Side-chain replacements in a minibinder against P53 and DNA damage-regulated protein

The binder covered a surface of the Anaeramoeba flamelloides P53 and DNA damage-regulated protein where helices lay beside two strands and their connecting loop. The strands and loop presented a tryptophan and two phenylalanines, while the helices mixed nonpolar side chains with polar and charged ones. The starting design was a 68-residue minibinder with three helices and a long loop after the first.

Target sequence: MDPKVKNYLCNIEQLAEEVLTEKQQIIDFDKKRQSNHESLAKLTKKKKLLENNRKIWLCLGDFFMKVESKKAVELIKTDQKQFDSEIKNLNTSIKKKSQEIFKLQGKANLVAGFNLKPIDQNITRPLKLDK

Starting binder sequence: SDDDEELLLLELMMANNPVTPGGASLDEMRASRRDIIEDARATTNPEKRAVYLQMARRVAKNIKRKEQ

Predicted starting complex, target first:
């Protein structure tokens, strides 16, 4: 195999692995975003709790903390904005890496001719989220 | 009842991991576990006590993980 073709294929494989990892990260962030949306909806319906600013238990990943209910709403809203930003950044990264995969495939084809195995379209296909 | 609604909210907050996880110090985790156990001891509602004890077990597991 031509060393240039081998290098192109190695780079394609690395980018493909990164794309799949980033797609899984989007799924994980979206699950957290959906969970936050449900929590926020339930909290904002508790008008008595919010008016009195009573403390509630909030999960902070590795531990729990009692925080005032208005503060808890603010923290959840901030997390929601962070999840939105992370998903947007991952989608941009996937788009760039998918374009690079396509570019490298074209370079490999020009050097080796037309007999290379095509890349799995599921890797570059846009992720559809349940919602 | 008001107690049933508070239990459901507590269980909802426990089921979620809504705030972005950060590296918590061992001191913060140990203080959290103590405070949870204090609330478990203070409540007369056995369903709430069970949830508090589950919270404490989760924090204890995370403490062991960080100590390693």
């Amino acid at each position: 195999m031509d060393p240039k073709v081998k290098n192109y294929l190695c780079n394609i494989e690395q980018l493909a692995e990164e794309v799949l990892t980033e797609k899984q990260q989007i799924i994980d962030f979206d699950k957290k975003r959906q969970s936050n949306h449900e929590s926020l909806a339930k909290l904002t319906k508790k008008k008595k709790l919010l008016e009195n600013n009573r403390k509630i238990w909030l999960c902070l990943g590795d531990f729990f903390m009692k925080v005032e209910s208005k503060k808890a709403v603010e923290l959840i809203k901030t997390d929601q904005k962070q999840f939105d930003s992370e998903i947007k950044n991952l989608n941009t990264s996937i788009k760039k890496k998918s374009q690079e995969i396509f570019k490298l495939q074209g370079k490999a084809n020009l050097v080796a001719g037309f007999n290379l195995k095509p890349i799995d379209q599921n890797i570059t296909r846009p992720l559809k989220l349940d919602k | 009842s008001d107690d049933d609604e508070e239990l459901l909210l507590l269980e909802l907050m426990m089921a979620n991991n809504p705030v972005t996880p950060g590296g918590a110090s061992l001191d913060e985790m140990r203080a959290s576990r103590r405070d949870i156990i204090e609330d478990a001891r203070a409540t007369t509602n056995p369903e709430k006590r069970a949830v508090y004890l589950q919270m404490a077990r989760r924090v204890a597991k995370n403490i062991k993980r960080k100590e390693q």

All structures and effects described here were computed by a structure prediction model rather than measured, and real binding may differ. Target residues are labelled as such, and all others belong to the binder.

Variant 1. L10->M and I36->F altered residues in helices 1 and 2 that both lay against target W57, with I36 also meeting target F64. In this variant, the predicted interaction with the target was greatly weakened. The binder could no longer be placed reliably, so no new contacts could be read. The larger phenylalanine may have crowded the aromatic patch, or the flexible methionine may have fitted it poorly. The starting design was kept.

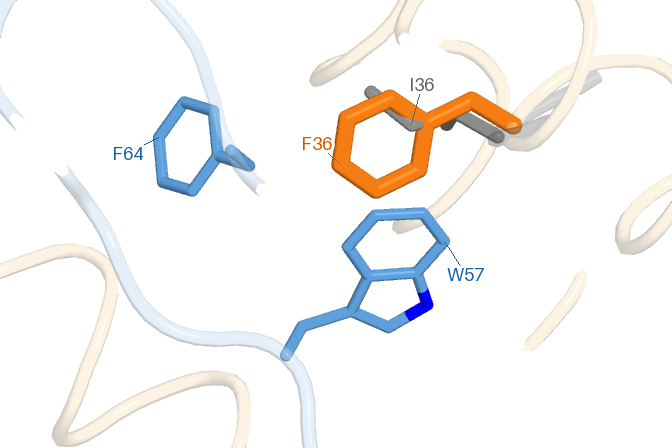
I36->F beside target W57 and F64, with the old side chain in gray, the new one in orange and target residues in blue. The close-ups each come from a single predicted structure, whose polar contacts are dashed; the text follows the consensus of the predictions, so the two can differ.

Variant 2. L12->E, A24->L, S32->N and D39->A were combined. L12 had rested on target S39 and K42, and A24 and S32 on target F63, with S32 also hydrogen-bonding to the backbone of target F64. D39 had a hydrogen bond to target W57 and a salt bridge to target K66. Taken together, the replacements appeared to disfavor predicted binding and were dropped. E12 paired with target K42 but left target S39, L24 and N32 kept the old contacts, and A39 lost both polar bonds. Reduced packing at position 12 was one possible cause among several.

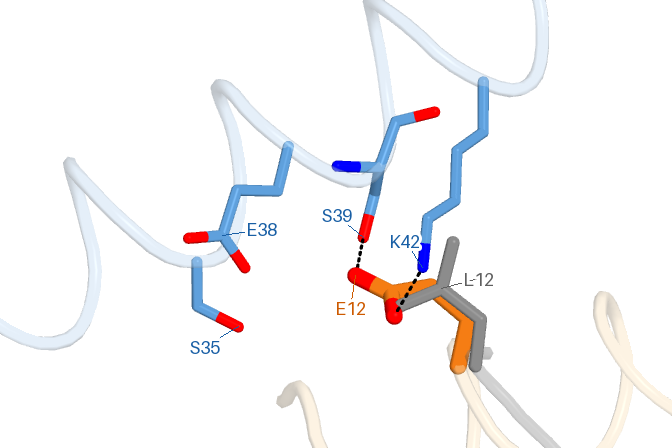
L12->E with target S35, E38, S39 and K42.

Variant 3. M13->A shortened a helix 1 side chain that touched target L43, and G22->S changed a loop residue with no stable target contact. The outcome was a predicted gain in binding, and this became the best design so far. A13 sat against target W57 and F64, and the S22 backbone hydrogen-bonded to that of target L60. L9 moved from target L43 to target L49, and the A15 backbone bonded to target S35. The smaller side chain plausibly let helix 1 settle nearer the strands, although the serine may also have contributed.

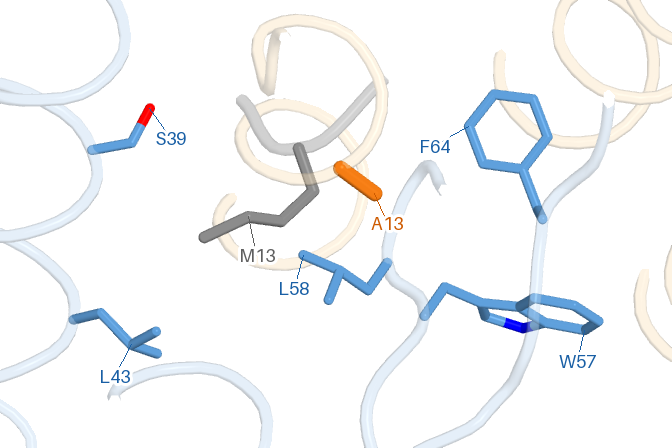
M13->A with target S39, L43, W57, L58 and F64.

Variant 4. The replacements were A13->L, N16->I, V19->P and R58->M. A13 had contacted target W57 and F64, N16 target L58, I76 and the backbone of target C59, V19 target D79, Q82 and F83, and R58 target F64. The change was neutral for modelled binding and was not kept. L13 met target L43, I56 and W57, and I16 traded the backbone hydrogen bond for contact with target N36. P19 and M58 kept the same partners, while the backbone bonds of A15 and S22 disappeared. Gains and losses may have cancelled.

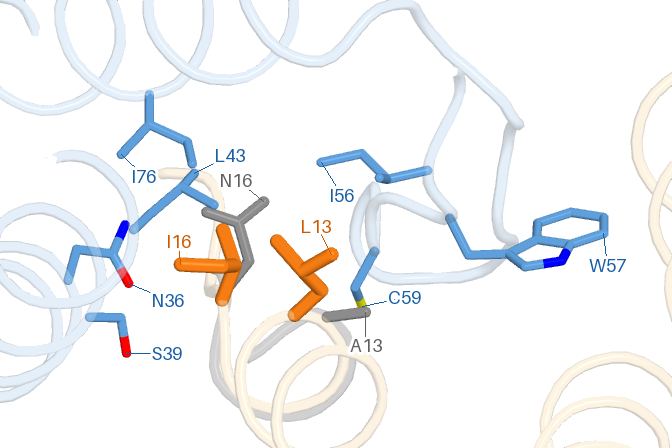
N16->I and A13->L with target N36, S39, L43, I56, W57, C59 and I76.

Variant 5. D35->A removed a helix 2 carboxylate from a residue lying against target W57. The computed interaction with the target was preserved. Alanine still reached the tryptophan, suggesting that this contact did not need the charge. The best design so far retained D35.

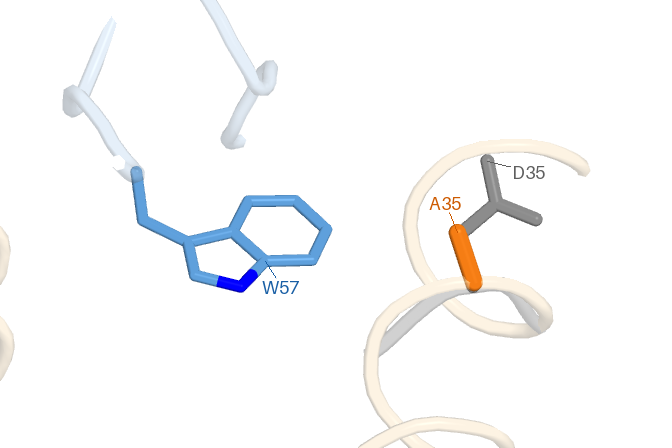
D35->A beside target W57.

Variant 6. R58->Q replaced a helix 3 arginine that rested on target F64. Taken on its own, it appeared binding-neutral in the prediction and was not adopted. Glutamine covered the same ring, as methionine had in variant 4, so the contact probably relied on side-chain carbons more than on charge.

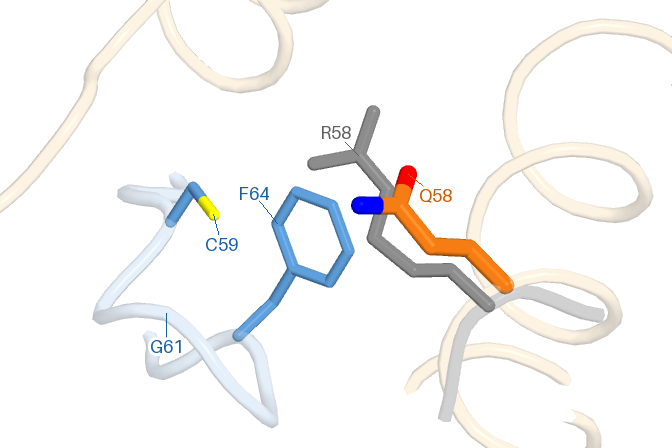
R58->Q with target C59, G61 and F64.

Variant 7. V19->P was tested alone, at the loop position facing target D79, Q82 and F83. The outcome was a gain in expected binding, and proline was carried forward. It touched the same target residues, and N16 lost its packing against target L58, so the contacts did not explain the gain. Proline restricts backbone rotation and may have held the loop in a shape suited to this target helix.

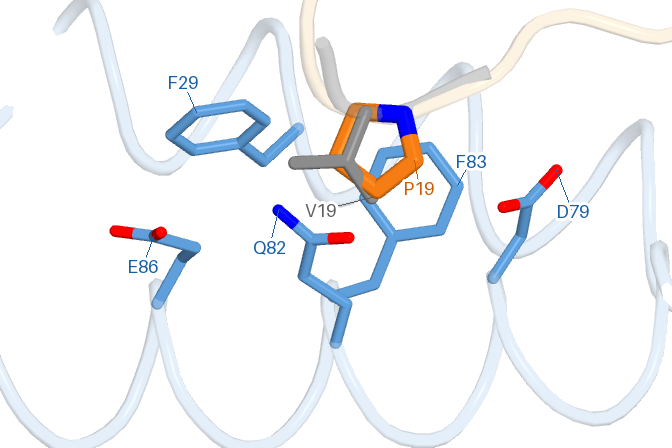
V19->P with target F29, D79, Q82, F83 and E86.

Variant 8. E6->I and A15->R changed helix 1, where E6 had formed a salt bridge with target R54 and the A15 backbone had bonded to target S35. The pair hurt predicted binding and was discarded. I6 found no lasting partner. R15 kept the backbone bond and paired with target E38, but also came close to the positive target K42. Either that repulsion or the missing salt bridge could have outweighed the new pairing.

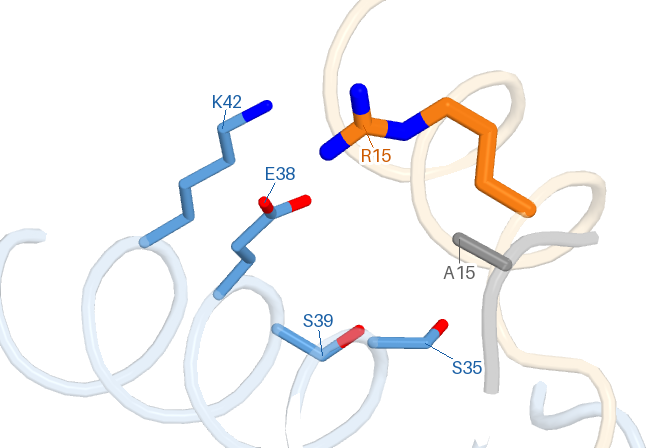
A15->R with target S35, E38, S39 and K42.

Variant 9. D39->E lengthened the helix 2 acid that bonded to target W57 and K66. In this variant, the modelled interaction was preserved, and D39 stayed. Glutamate only grazed both partners, while E5 gained a salt bridge to target R54. The aspartate's bonds may have contributed little, or the new bridge may have compensated.

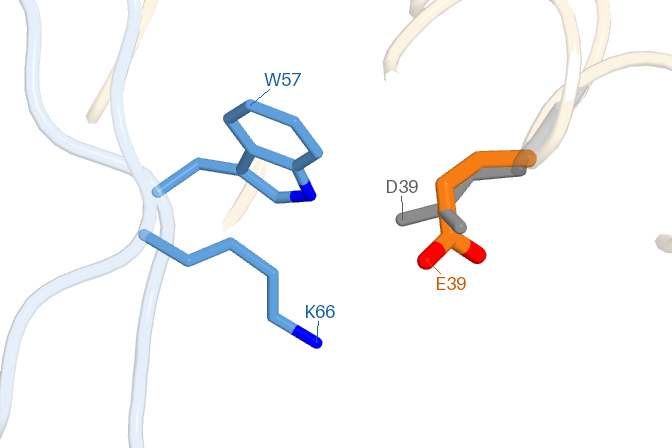
D39->E with target W57 and K66.

Variant 10. M29->L changed a helix 2 residue lying against target D62. On its own, it appeared neutral for computed binding and was not kept. Leucine held that contact and also reached target F63, which suggested that extra nonpolar contact here was worth little.

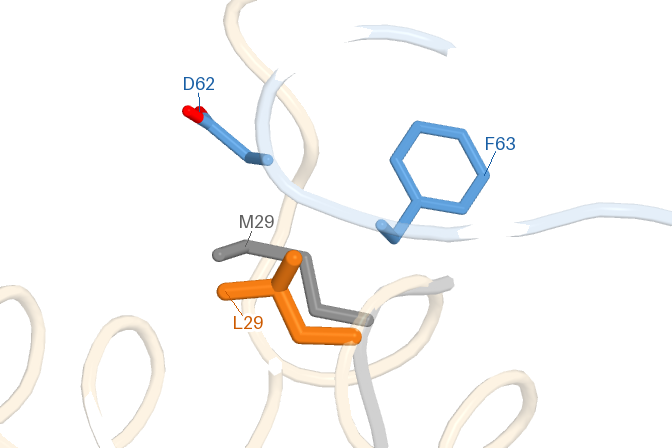
M29->L with target D62 and F63.

Variant 11. A13->V was paired with N16->S. A13 had sat on target W57 and F64, while N16 by then only brushed target N36, S39, L58, C59 and I76. The outcome was a predicted loss of binding, and neither replacement was retained. V13 added contacts with target L58 and C59, and S16 lay loosely near target S35, N36 and C59. The branched valine may have been too bulky against the strands, or serine too short to fill the space toward target I76.

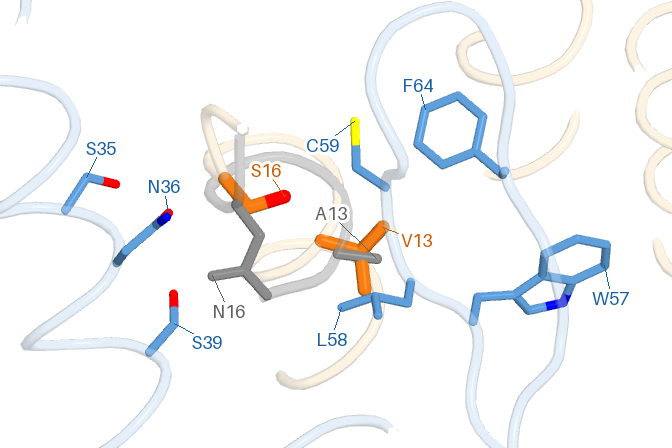
A13->V and N16->S with target S35, N36, S39, W57, L58, C59 and F64.

Variant 12. E5->K reversed a helix 1 charge in faint contact with target K46 and R54, and R65->K changed a helix 3 residue with no regular target partner. The change was neutral for expected binding and was set aside. K5 leaned on target L49, L9 gained contact with target I56, and K65 remained unengaged. Both replaced positions seemed peripheral.

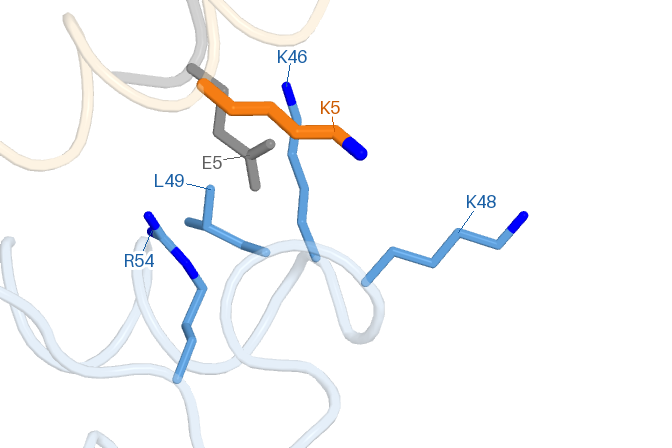
E5->K with target K46, K48, L49 and R54.

Variant 13. L10->I and P19->D altered the helix 1 contact with target W57 and the loop contact with target D79, Q82 and F83. The predicted interaction was weakened, and the variant was dropped. The binder shifted, leaving I10 scarcely on target W57 and D19 loosely beside target G61 and D62. T20 and S22 formed new hydrogen bonds to target D62, but L9, L12 and A13 lost packing. Repulsion between D19 and target D79 may have displaced the loop, although a cost from isoleucine could not be excluded.

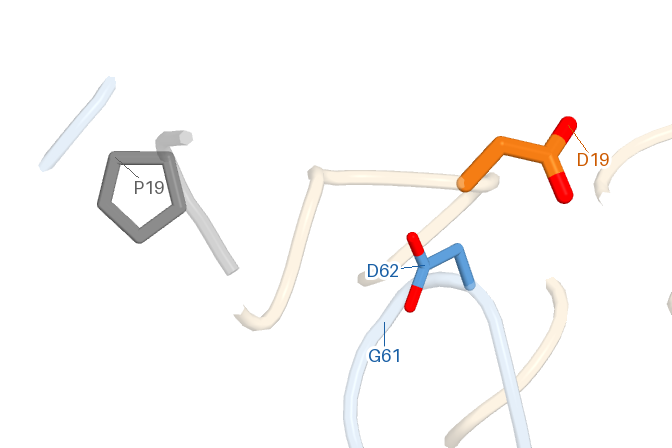
P19->D with target G61 and D62, showing the old binder superposed on the new pose.

Variant 14. P19->V, S22->G, M29->L and D35->A were made together. P19 had faced target D79, Q82 and F83, S22 had touched target L60 and bonded to its backbone, M29 had met target D62, and D35 target W57. As a set, they appeared to disfavor modelled binding and were not adopted. V19 and L29 kept the same partners, whereas G22 only skimmed target G61 and D62, and A35 target W57. Since the helix 2 replacements had each been neutral alone, the likelier cause was the return to the starting loop, including reversal of the gain in variant 7.

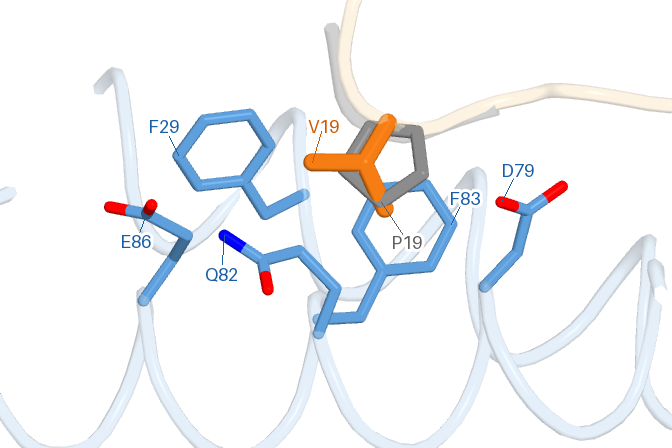
P19->V with target F29, D79, Q82, F83 and E86.

Variant 15. A13->I enlarged the helix 1 residue facing target W57 and F64. The outcome was a loss of computed binding, so alanine stayed. Isoleucine touched target W57 and L58 but no longer target F64. This single replacement supported the inference from variants 3 and 11 that a small side chain let the helix sit best against the strands.

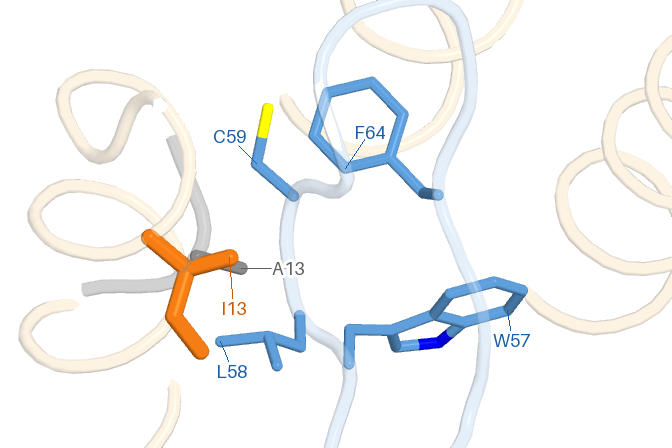
A13->I with target W57, L58, C59 and F64.

Variant 16. N16->I, N17->L, T20->N and A24->S all fell in the long loop. N16 had made only glancing contacts, including target S39 and I76, and N17 had lain on target K32 with a backbone hydrogen bond to target N36. T20 had brushed target Q82, and A24 had rested on target F63. The change helped predicted binding, and all four replacements entered the best design so far. I16 packed against target S39 and I76, L17 kept the backbone bond, N20 reached target F29, and S24 stayed on target F63. Firmer nonpolar packing at position 16 may have outweighed hydrogen bonds lost at A15 and S22, but no replacement was isolated, and I16 had also been part of the neutral variant 4.

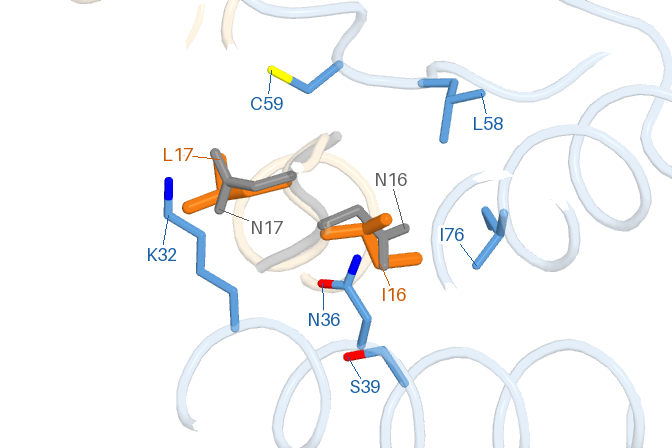
N16->I and N17->L with target K32, N36, S39, L58, C59 and I76.

Variant 17. E28->S shortened a helix 2 residue at the fringe of target F63. In this variant, the expected interaction was preserved, and E28 remained. Serine made equally little contact, so neither length nor charge seemed important there.

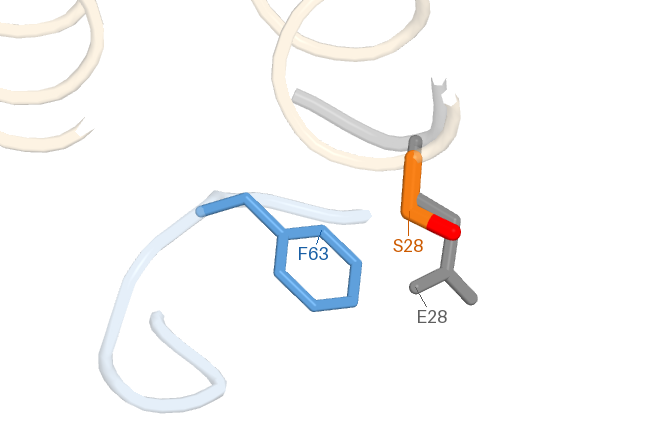
E28->S beside target F63.

Variant 18. D39->N removed the charge from the residue that lay on and hydrogen-bonded to target W57 and paired with target K66. Taken on its own, it appeared binding-neutral in the model and was not kept. Asparagine retained only slight contact with target W57, and E5 took over from E6 in pairing with target R54. As in variant 9, the bonds of D39 seemed dispensable, perhaps because other contacts adjusted.

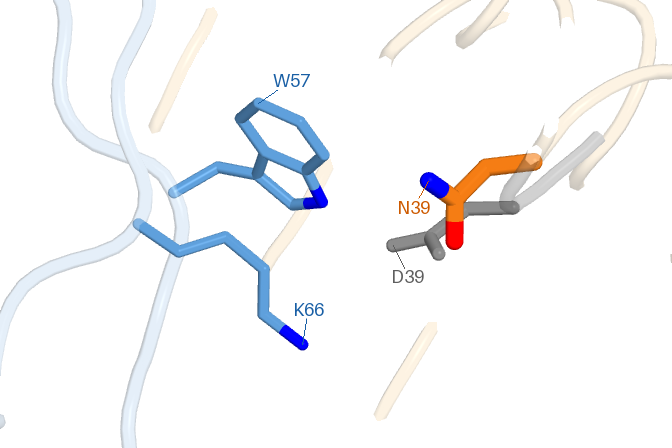
D39->N with target W57 and K66.

Variant 19. L8->E, L17->A, P19->L and N20->E were combined. L8 in helix 1 had hardly reached target K42 and K46. In the loop, the L17 backbone had bonded to target N36, P19 had met target D79, Q82 and F83, and N20 target F29. The outcome was a predicted loss of binding, and the variant was discarded. E8 formed a salt bridge with target K46, and A17 kept the backbone bond and touched target K32. L19 spread over target F29, Q82, F83 and E86, while E20 had no stable contact. Losing the proline's rigidity would fit the earlier results, though the other replacements may have shared the cost.

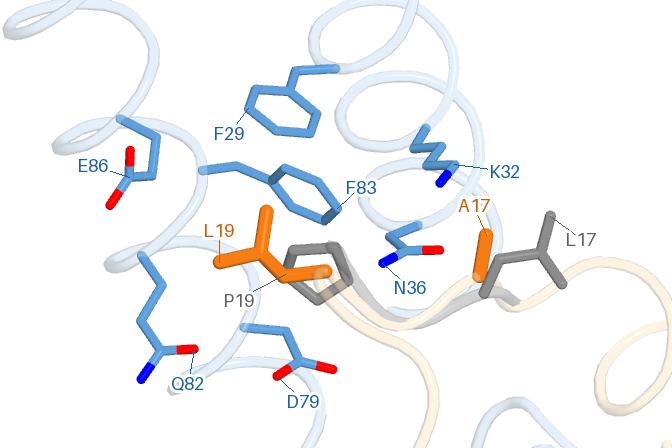
P19->L and L17->A with target F29, K32, N36, D79, Q82, F83 and E86.

The best design overall was variant 16, which carried M13->A, N16->I, N17->L, V19->P, T20->N, G22->S and A24->S. Its predicted binding was far better than that of the starting design, and its interface was modelled with confidence.

Final binder sequence: SDDDEELLLLELAMAILPPNPSGSSLDEMRASRRDIIEDARATTNPEKRAVYLQMARRVAKNIKRKEQ

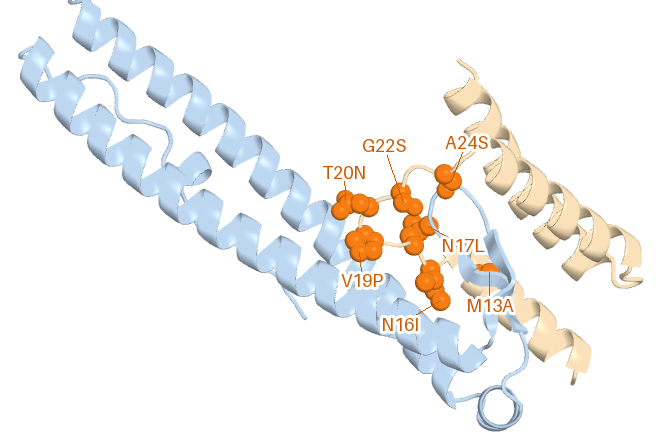
The final complex, with the target in pale blue, the binder in pale orange and side chains that differ from the start as orange spheres.

The predictions favored a binder that covered target W57 and F64 with L10, A13, M14, I36, Y52, M55 and V59, while L12 lay along the target helix at S39, K42 and L43. S32 and N62 added hydrogen bonds to the backbone of target F64 and D62. Within this largely nonpolar face, position 13 did best with a small side chain. In the loop, the predictions favored a rigid proline at 19 against target D79, Q82 and F83. Nonpolar I16 and L17 and polar N20, S22 and S24 were also favored, though only as parts of combined changes. Positions 5, 28, 29, 35, 39, 58 and 65 tolerated replacement without benefit.

The predictions argued against branched bulk at position 13, against giving up P19, and most strongly against placing methionine at 10 together with phenylalanine at 36. New salt bridges from positions 8, 12 and 15 did not rescue the variants that carried them, so close fit and a well-shaped loop appeared to matter more to this target than added charge pairs.